Nanobody mutants against a probable thymidylate kinase

The surface that this nanobody covered on the probable thymidylate kinase of Methanobrevibacter smithii was made of helices and loops, with aromatic and aliphatic side chains lying among charged ones. All structures and binding outcomes described here were computed, and none was measured.

Target sequence: MYIVFEGIDGAGKSTQINLLKDWLDQNGFDVETVVEPTDSEVGKLIRKILQRPDATTDRIQKTLGLLFAADRMLIMDKLNDDSKVILSDRSFISSLAYQEPAEWIEQINKYAKEPDLVLLLDVDVKTSVNRCSKEDEFENEEFLSKVKANYLDLISNFNHEIIDASTGVNKVSTDIKKAVAPYMGICPDCIR

Starting nanobody: EVQLVESGGGVVQPGGSLRLSCAASGITFSDFPMYWYRQAAGIERELIASISIDGSTYYVDSVKGRFTISRDNSENTMYLQMNSLRAEDTGLYYCAKLSSRVEFLLGFNLRYYLVWGQGTLVTVSS

The predicted pose of the binder on its target:
Amino acid sequence: MYIVFEGIDGAGKSTQINLLKDWLDQNGFDVETVVEPTDSEVGKLIRKILQRPDATTDRIQKTLGLLFAADRMLIMDKLNDDSKVILSDRSFISSLAYQEPAEWIEQINKYAKEPDLVLLLDVDVKTSVNRCSKEDEFENEEFLSKVKANYLDLISNFNHEIIDASTGVNKVSTDIKKAVAPYMGICPDCIR
Amino acid sequence: EVQLVESGGGVVQPGGSLRLSCAASGITFSDFPMYWYRQAAGIERELIASISIDGSTYYVDSVKGRFTISRDNSENTMYLQMNSLRAEDTGLYYCAKLSSRVEFLLGFNLRYYLVWGQGTLVTVSS
């Protein structure tokens, strides 16, 4: 079972992944978490390249697109392990939502593993931007609004749930458990 | 609150020199890569030079050898020394830094994660 958490930054994905992992562990599942970029040699290279002075240039941005695709391909055996529940913090869907040009990003990720369930953690763009303490990030707000619109279009191609991430941590966690329960053969009405 | 304030722009003749400054406040300056962008009339802002946290530099070909980027972390200030100025160097010069958000690790379209100053005007004319 491959479940991916998607959404703009500030949506609380890591907190919710940990809460869902604990709940699935308690229900007897073998759960493993993944964060992209991974701890692979390619993932390490991505982090190094992000610190380059030319990282914002189109050439390096396209290089990063290829490296993210390669990084997720390196862990395909882990993602294909049907004996486990894989909870991923982002996937190739993040590349499609954030990266350009869309046709090329789609082609280089053509063989990426498709998720069994997409959990889109929905938070308003203004709240996300304000968490970075940037008062003049107007261009960032416009971009993140576009990313959010891209997510809504992209997830229509997958089994998905849109979770209101503006509610309290426990409410968000309960909503996620209710969304996941049918996929795991767990009674959703048993969730408080 | 983050502020980036450019200064040092002005009118200069071809072949002249200017030194731009970008004063930063509201951040730990030494933790951020810093960037100079230029905007000529009617076109998008373009990267011209940058400096990483370790002091590594990047220049576009059109300014390489003429412009020198530097930083003084004790003064929270970045500089651009511009020599041998040409008419095509005319424009608004912006300093910028990358956002400190965790989503920075996704890394793609980094230009949309830039925080900008107000700009300082450089005019190169005879």
């Amino acid at each position: 079972m491959y479940i991916v958490f998607e959404g703009i930054d500030g949506a609380g994905k890591s907190t919710q992944i940990n809460l869902l992992k604990d709940w699935l562990d308690q229900n007897g599942f073998d759960v493993e978490t993944v964060v992209e970029p991974t701890d692979s040699e390619v993932g390490k290279l991505i982090r190094k390249i992000l610190q380059r002075p030319d990282a914002t240039t189109d050439r390096i941005q396209k290089t990063l697109g290829l490296l993210f695709a390669a990084d997720r391909m390196l862990i395909m055996d882990k993602l294909n392990d049907d004996s486990k529940v894989i909870l991923s913090d982002r996937s190739f869907i993040s590349s499609l939502a954030y990266q350009e040009p869309a046709e090329w990003i789609e082609q280089i990720n053509k063989y990426a593993k498709e998720p069994d369930l997409v959990l889109l953690l929905d938070v308003d763009v203004k709240t996300s931007v304000n968490r970075c303490s940037k008062e003049d990030e107007f261009e960032n707000e416009e971009f993140l609004s576009k990313v959010k619109a891209n997510y809504l279009d992209l997830i229509s191609n997958f089994n998905h749930e849109i979770i209101d991430a503006s509610t309290g941590v426990n409410k968000v966690s309960t909503d996620i458990k209710k969304a996941v329960a049918p996929y795991m053969g767990i009674c959703p009405d048993c969730i408080r | 609150e983050v502020q980036l304030v450019e200064s040092g722009g002005g009118v200069v003749q071809p072949g002249g020199s200017l030194r731009l400054s970008c004063a930063a406040s509201g951040i730990t300056f030494s933790d951020f890569p810093m960037y100079w962008y230029r905007q000529a009339a009617g076109i998008e802002r373009e990267l011209i030079a940058s400096i990483s946290i370790d002091g590594s530099t990047y220049y576009v070909d059109s300014v390489k050898g003429r412009f020198t980027i530097s930083r003084d972390n004790s003064e929270n200030t970045m500089y651009l020394q511009m020599n041998s100025l040409r008419a095509e160097d005319t424009g608004l010069y912006y300093c910028a830094k990358l956002s400190s958000r965790v989503e920075f690790l996704l890394g793609f379209n980094l230009r949309y994660y830039l925080v900008w100053g107000q700009g300082t005007l450089v005019t190169v004319s005879s």

Numbering runs sequentially along each chain and follows no antibody scheme. At the start, the binder's CDR1, CDR2 and framework residue Tyr37 met the target loop from Pro53 to Thr57, while CDR3 reached target residues including Asp9, Gln61, Arg90, Tyr98 and Phe143. Each mutant was made from the running best and compared with it, and a mutation was kept only where stated.

Tyr35Asn replaced a CDR1 ring that rested against target Thr56. This mutant was predicted to bind far less tightly than the starting design. It could not be placed reliably on the target, so its contacts were unknown. The short amide may have been unable to cover the surface that the ring had reached.

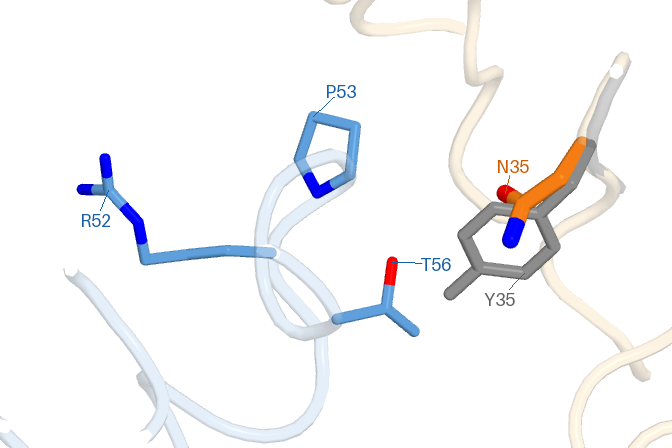
Tyr35Asn is laid onto the earlier design's pose, with the old side chain gray, the new one orange, and target Arg52, Pro53 and Thr56 blue. In every panel, a dashed line is a polar contact in that particular model; a bond that most other predictions lack is treated as absent in the text.

Tyr112Gly removed a CDR3 side chain that lay against target Phe143. The computed effect on binding was favorable, and the mutant became the running best. Gly112 made a backbone hydrogen bond to target Asn140. Binder Phe108 gained contact with target Arg90 and a backbone hydrogen bond to Gln99, although binder Asn109 lost its bond to target Gln61. Less bulk or greater backbone freedom probably let CDR3 settle differently.

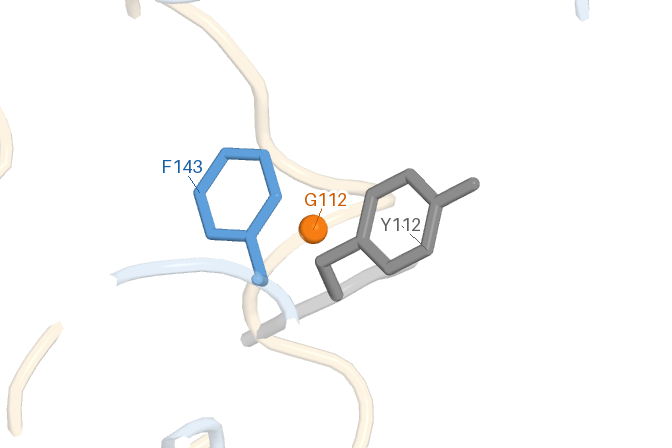
Tyr112Gly is shown beside target Phe143.

Tyr113Ile changed the next CDR3 residue, which hydrogen-bonded to target Asp9 and also touched Phe143 and Leu144. The mutation pushed predicted binding sharply downward, and no dependable complex emerged. Isoleucine is hydrophobic but has neither a flat ring nor a hydroxyl, which suggested that nonpolar bulk alone was insufficient here.

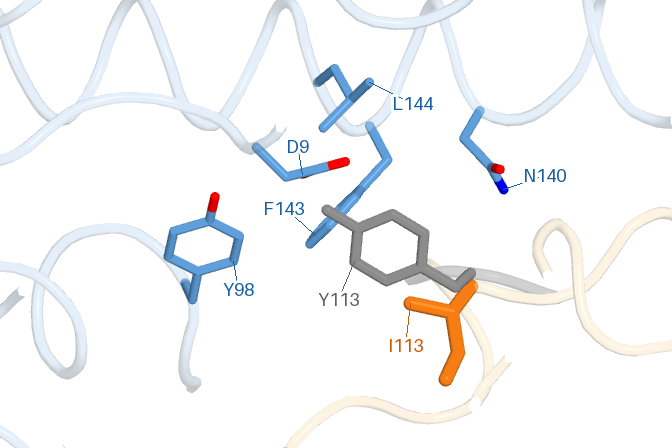
Tyr113Ile is overlaid on the earlier pose near target Asp9, Phe143 and Leu144.

Phe108Asp altered a CDR3 residue that sat among target Phe68, Arg90, Ser94, Ser95 and Tyr98, with its backbone bonded to Gln99. With this mutation, binding was expected to be severely compromised. The mutant had no trustworthy bound position. Despite the nearby arginine, moving a carboxylate out of water into this partly aromatic pocket was probably costly.

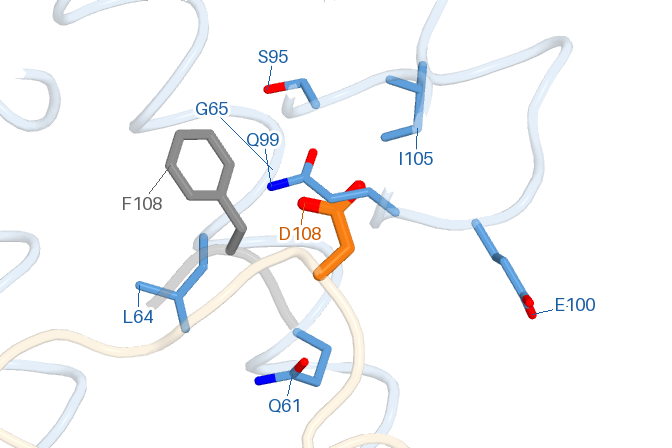
Phe108Asp is laid onto the earlier pose, with target Leu64, Ser95 and Gln99 among the residues drawn.

Leu110Asn put an amide in place of a CDR3 leucine that touched target Leu50 and Ala55 and made a backbone hydrogen bond to Gln61. The mutant was predicted to bind much less tightly than the running best, and its placement was uncertain. The side chains are similar in size, so the likely cause was a polar group facing a nonpolar patch.

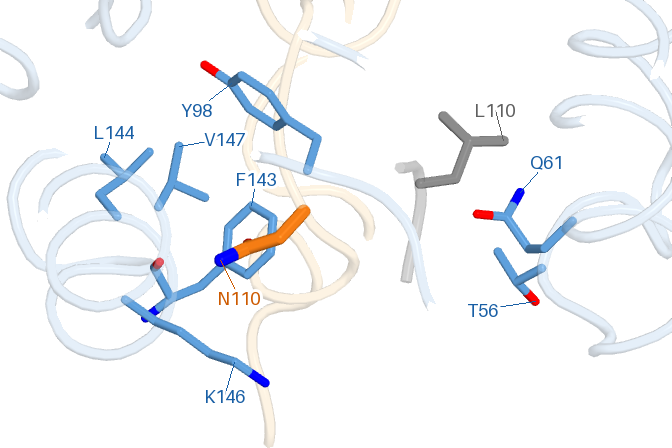
Leu110Asn is overlaid on the earlier pose with target residues including Thr56, Gln61, Tyr98 and Phe143.

Phe108Gly took away the ring that lay between target Phe68, Arg90, Tyr98 and their neighbors. The computed call on binding was unfavorable. The binder shifted, leaving Gly108 only grazing target Thr56, Glu139, Asn140 and Phe143, and binder Arg111 lost its salt bridge to target Asp58. The ring seemed to anchor the loop, though removing it cost less than substituting aspartate.

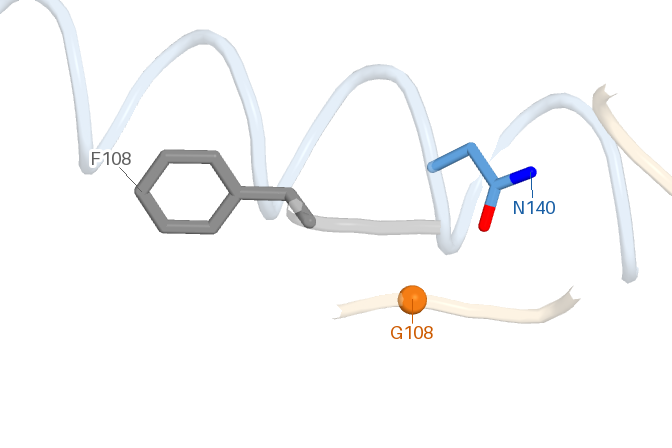
Phe108Gly is shown near target Asn140, with the old binder laid onto the new pose.

Ser99Asp added a negative charge where a CDR3 serine hydrogen-bonded to target Glu139. It drove modelled binding steeply downward and left no reliable structure to inspect. A serine hydroxyl can donate a hydrogen bond to glutamate, whereas aspartate would probably be repelled by this acidic target loop.

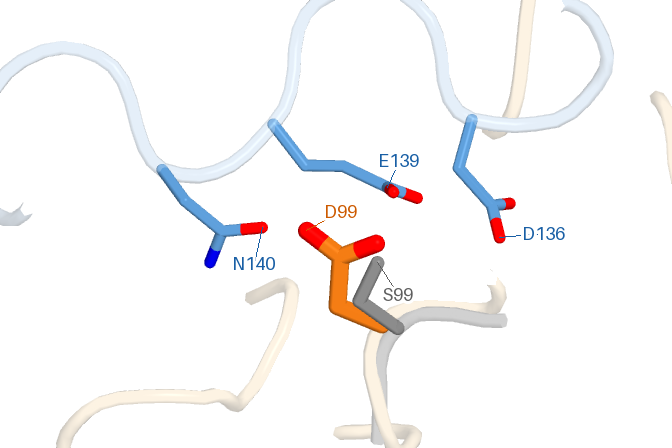
Ser99Asp is laid onto the earlier pose beside target Asp136, Glu139 and Asn140.

Arg111Glu reversed the charge of a CDR3 residue that formed a salt bridge with target Asp58 and lay along Thr56 and Gln61. The prediction was that binding would be badly impaired. No convincing bound arrangement was found. The simplest reading was that attraction to Asp58 had become repulsion, with the shorter side chain also covering less surface.

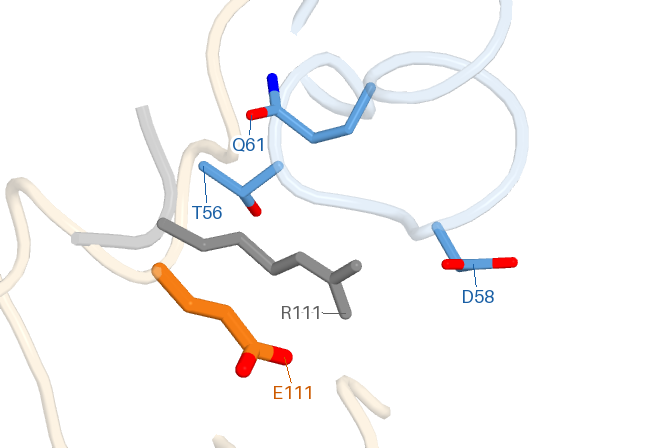
Arg111Glu is overlaid on the earlier pose near target Thr56, Asp58 and Gln61.

Phe108Arg exchanged the ring contacting target Phe68, Arg90, Ser94, Ser95 and Tyr98 for a long, positive side chain. This mutant was predicted to bind far more weakly than the running best. Its position was too uncertain to assign contacts. Taken with the aspartate result, this suggested that the pocket tolerated neither charge.

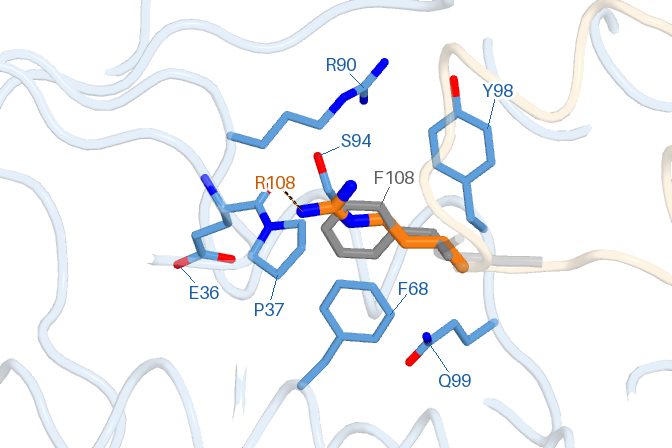
Phe108Arg is shown with target residues including Glu36, Phe68, Arg90 and Tyr98.

Gly107Pro changed a CDR3 glycine that only brushed target Leu50, Leu64 and Phe68. Its computed effect on binding was strongly unfavorable, with no well-defined complex. Such light contacts did not explain the loss. Proline restricts the backbone and removes its amide hydrogen, so it may have distorted the loop next to binder Phe108.

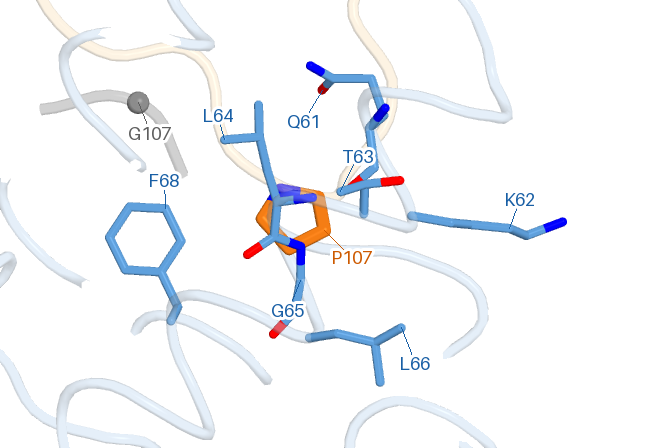
Gly107Pro is laid onto the earlier pose alongside target Gln61, Leu64, Gly65 and Phe68.

Gly112His put a ring back where the glycine backbone bonded to target Asn140. It moved predicted binding downward. His112 touched target Phe143, as tyrosine had, but the Asn140 bond was gone, and binder Arg101 lost its links to target Asp9 and Ser128. Both rings fared worse than glycine, suggesting that the fit of the loop mattered more than contact with Phe143 from this position.

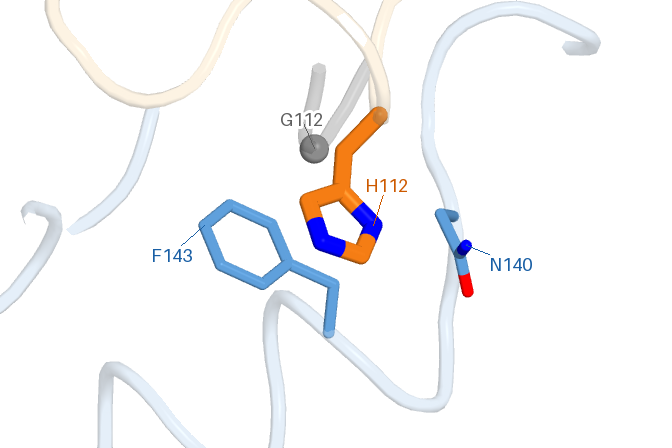
Gly112His is shown with target Asn140 and Phe143.

Ser50Gly removed a CDR2 hydroxyl that hydrogen-bonded to the backbone of target Pro53. Binding was expected to improve with this mutation, and it was carried forward with Tyr112Gly. Gly50 made only slight contact with Pro53, but binder Tyr35 moved from target Thr56 to Pro53 and bonded to the backbone of Arg52, while binder Pro33 met target Gln51. The freed space may have allowed this rearrangement. Contacts alone did not explain the net gain, since others were lost, including the salt bridge from binder Arg111 to target Asp58.

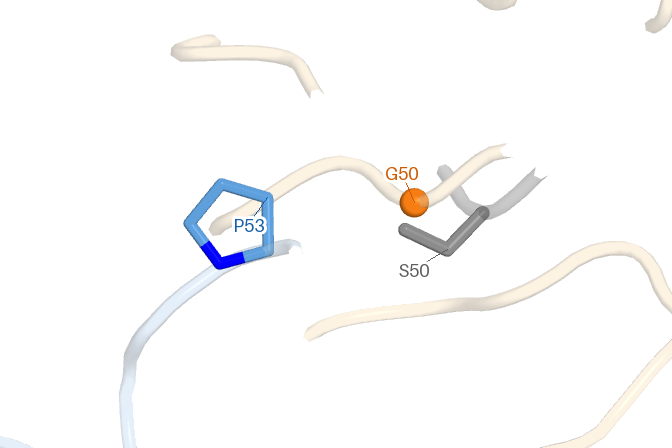
Ser50Gly is shown next to target Pro53.

Phe104Asp replaced a CDR3 ring that by then only skimmed target Asp9 and Arg90. The mutant was predicted to bind more tightly and became the running best. Asp104 formed a salt bridge with target Lys134, although it also lay against the like-charged Glu137. The binder shifted, giving up the recent Pro33 and Tyr35 contacts while its Val2 reached target Phe138 and its Ile27 and Thr28 reached Asp136. The gain plausibly came from both the new charge pair and broader coverage of that target loop.

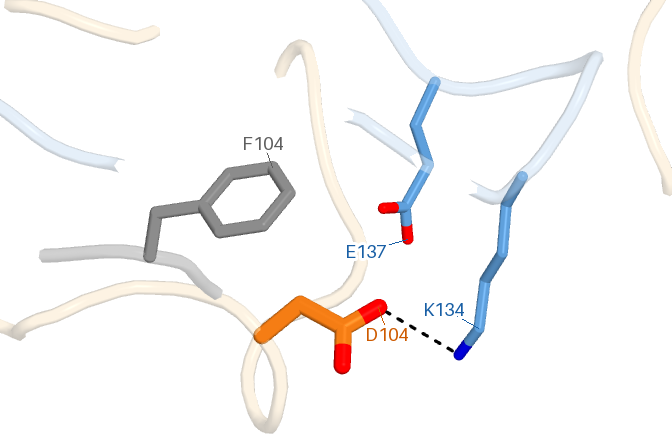
Phe104Asp is shown with target Lys134 and Glu137, with the old binder laid onto the new pose.

Leu106Ile moved the branch point of a CDR3 side chain lying against target Asp9, Arg90 and Tyr98. The computed call on binding was neutral, and leucine stayed. Isoleucine touched the same residues, so either shape apparently fitted. Elsewhere, binder Ile27 and Thr28 lost contacts with target Asp136, and binder Val2 traded target Phe138 for Glu135.

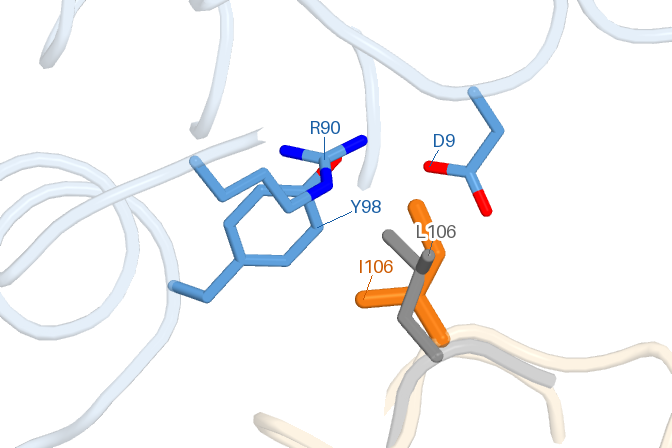
Leu106Ile is shown among target Asp9, Arg90 and Tyr98.

Thr57Asn changed a binder CDR2 residue in marginal contact with target Pro53. It moved predicted binding essentially nowhere and was not kept. Asparagine was just as peripheral, which probably explained why one small polar residue could stand in for another.

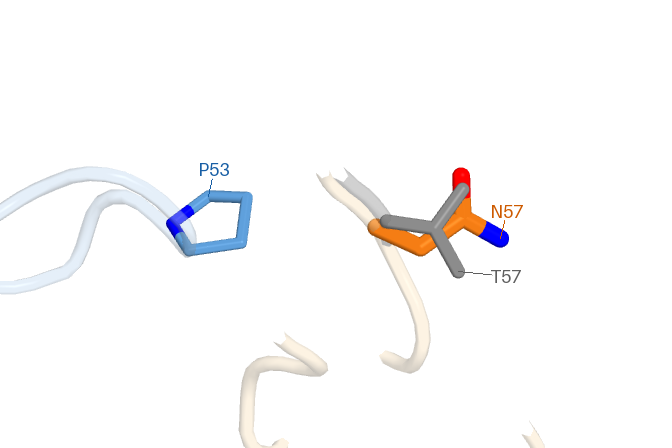
Binder mutation Thr57Asn is shown near target Pro53.

Arg111Tyr replaced an arginine that, in the running best, again paired with target Asp58, touched Gln61 and bonded to the backbone of Thr56. With tyrosine there, binding was expected to be greatly weakened. Tyr111 held no consistent contact, and the binder shifted, regaining contacts around target Pro53 while losing those from CDR1 to target Asp136. As with glutamate, the likely deficit was the loss of arginine's positive charge and reach.

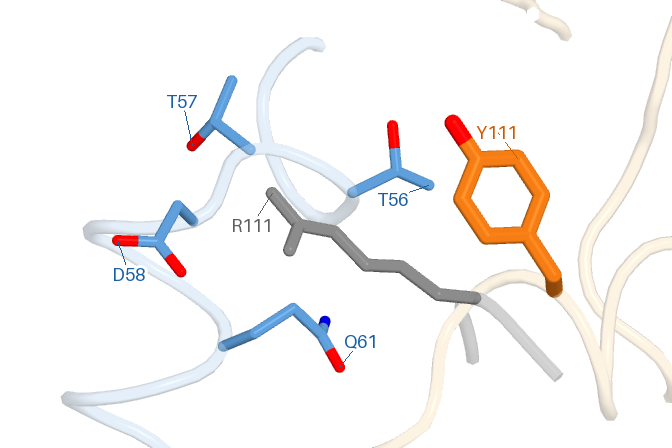
Arg111Tyr is shown with target Thr56, Thr57, Asp58 and Gln61.

Thr28Arg lengthened a CDR1 residue that hydrogen-bonded to target Asp136 through both backbone and side chain. The mutant was predicted to bind about as tightly as the running best, and threonine was retained. Arg28 found no lasting partner despite the acidic loop nearby, and binder Ser99 lost its hydrogen bonds to target Phe138. The contacts did not explain why these losses cost so little.

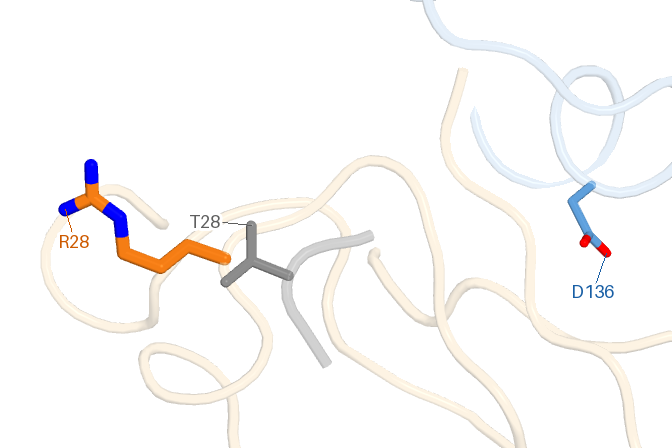
Thr28Arg is shown beside target Asp136.

Phe108Arg was made again, now with Ser50Gly/Phe104Asp also present and the ring still seated among target Phe68, Arg90, Ser94, Ser95, Tyr98 and Gln99. The computed effect on binding was strongly unfavorable. Arg108 kept the backbone bond to target Gln99 and formed a salt bridge with Glu36, but it lay close to target Arg72 and Arg90. The binder shifted and lost contacts with target Asp136 and Phe138. Repulsion and the loss of aromatic packing probably outweighed the new salt bridge.

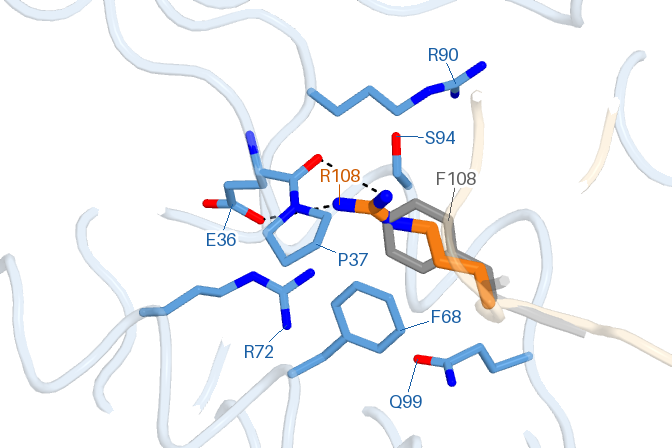
Phe108Arg is shown with target residues including Glu36, Phe68, Arg72 and Arg90.

The best design overall was Ser50Gly/Phe104Asp/Tyr112Gly. It was predicted to bind far better than the starting nanobody, and its interface was modelled with confidence.

Final sequence: EVQLVESGGGVVQPGGSLRLSCAASGITFSDFPMYWYRQAAGIERELIAGISIDGSTYYVDSVKGRFTISRDNSENTMYLQMNSLRAEDTGLYYCAKLSSRVEDLLGFNLRGYLVWGQGTLVTVSS

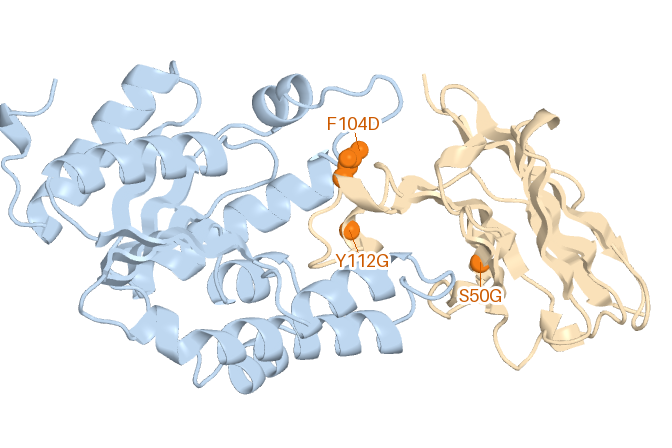
The whole final complex is shown with the target pale blue, the binder pale orange, and the Ser50Gly/Phe104Asp/Tyr112Gly sites as orange spheres.

The predictions favored a binder anchored through CDR3. They called for phenylalanine at binder position 108, in the pocket formed by target Phe68, Arg90 and Tyr98, and nonpolar leucine at 110 against target Leu50 and Ala55. They also favored arginine at 111 opposite target Asp58, and tyrosine at 113 to meet both target Asp9 and Phe143. Small, neutral Ser99 on the binder suited the acidic target loop, and outside CDR3 the binder's Tyr35 ring was preferred beside target Thr56.

Around those anchors, the predictions favored glycine at binder positions 50 and 112, and aspartate at 104 within reach of target Lys134. Binder positions 28, 57 and 106 each tolerated the one alternative tried, without benefit. The binder changes to avoid were charging or removing the side chain at 108, placing a short amide at 35 or 110, introducing an acid at 99, replacing Arg111 or Tyr113, putting proline at 107, and restoring a ring at 112.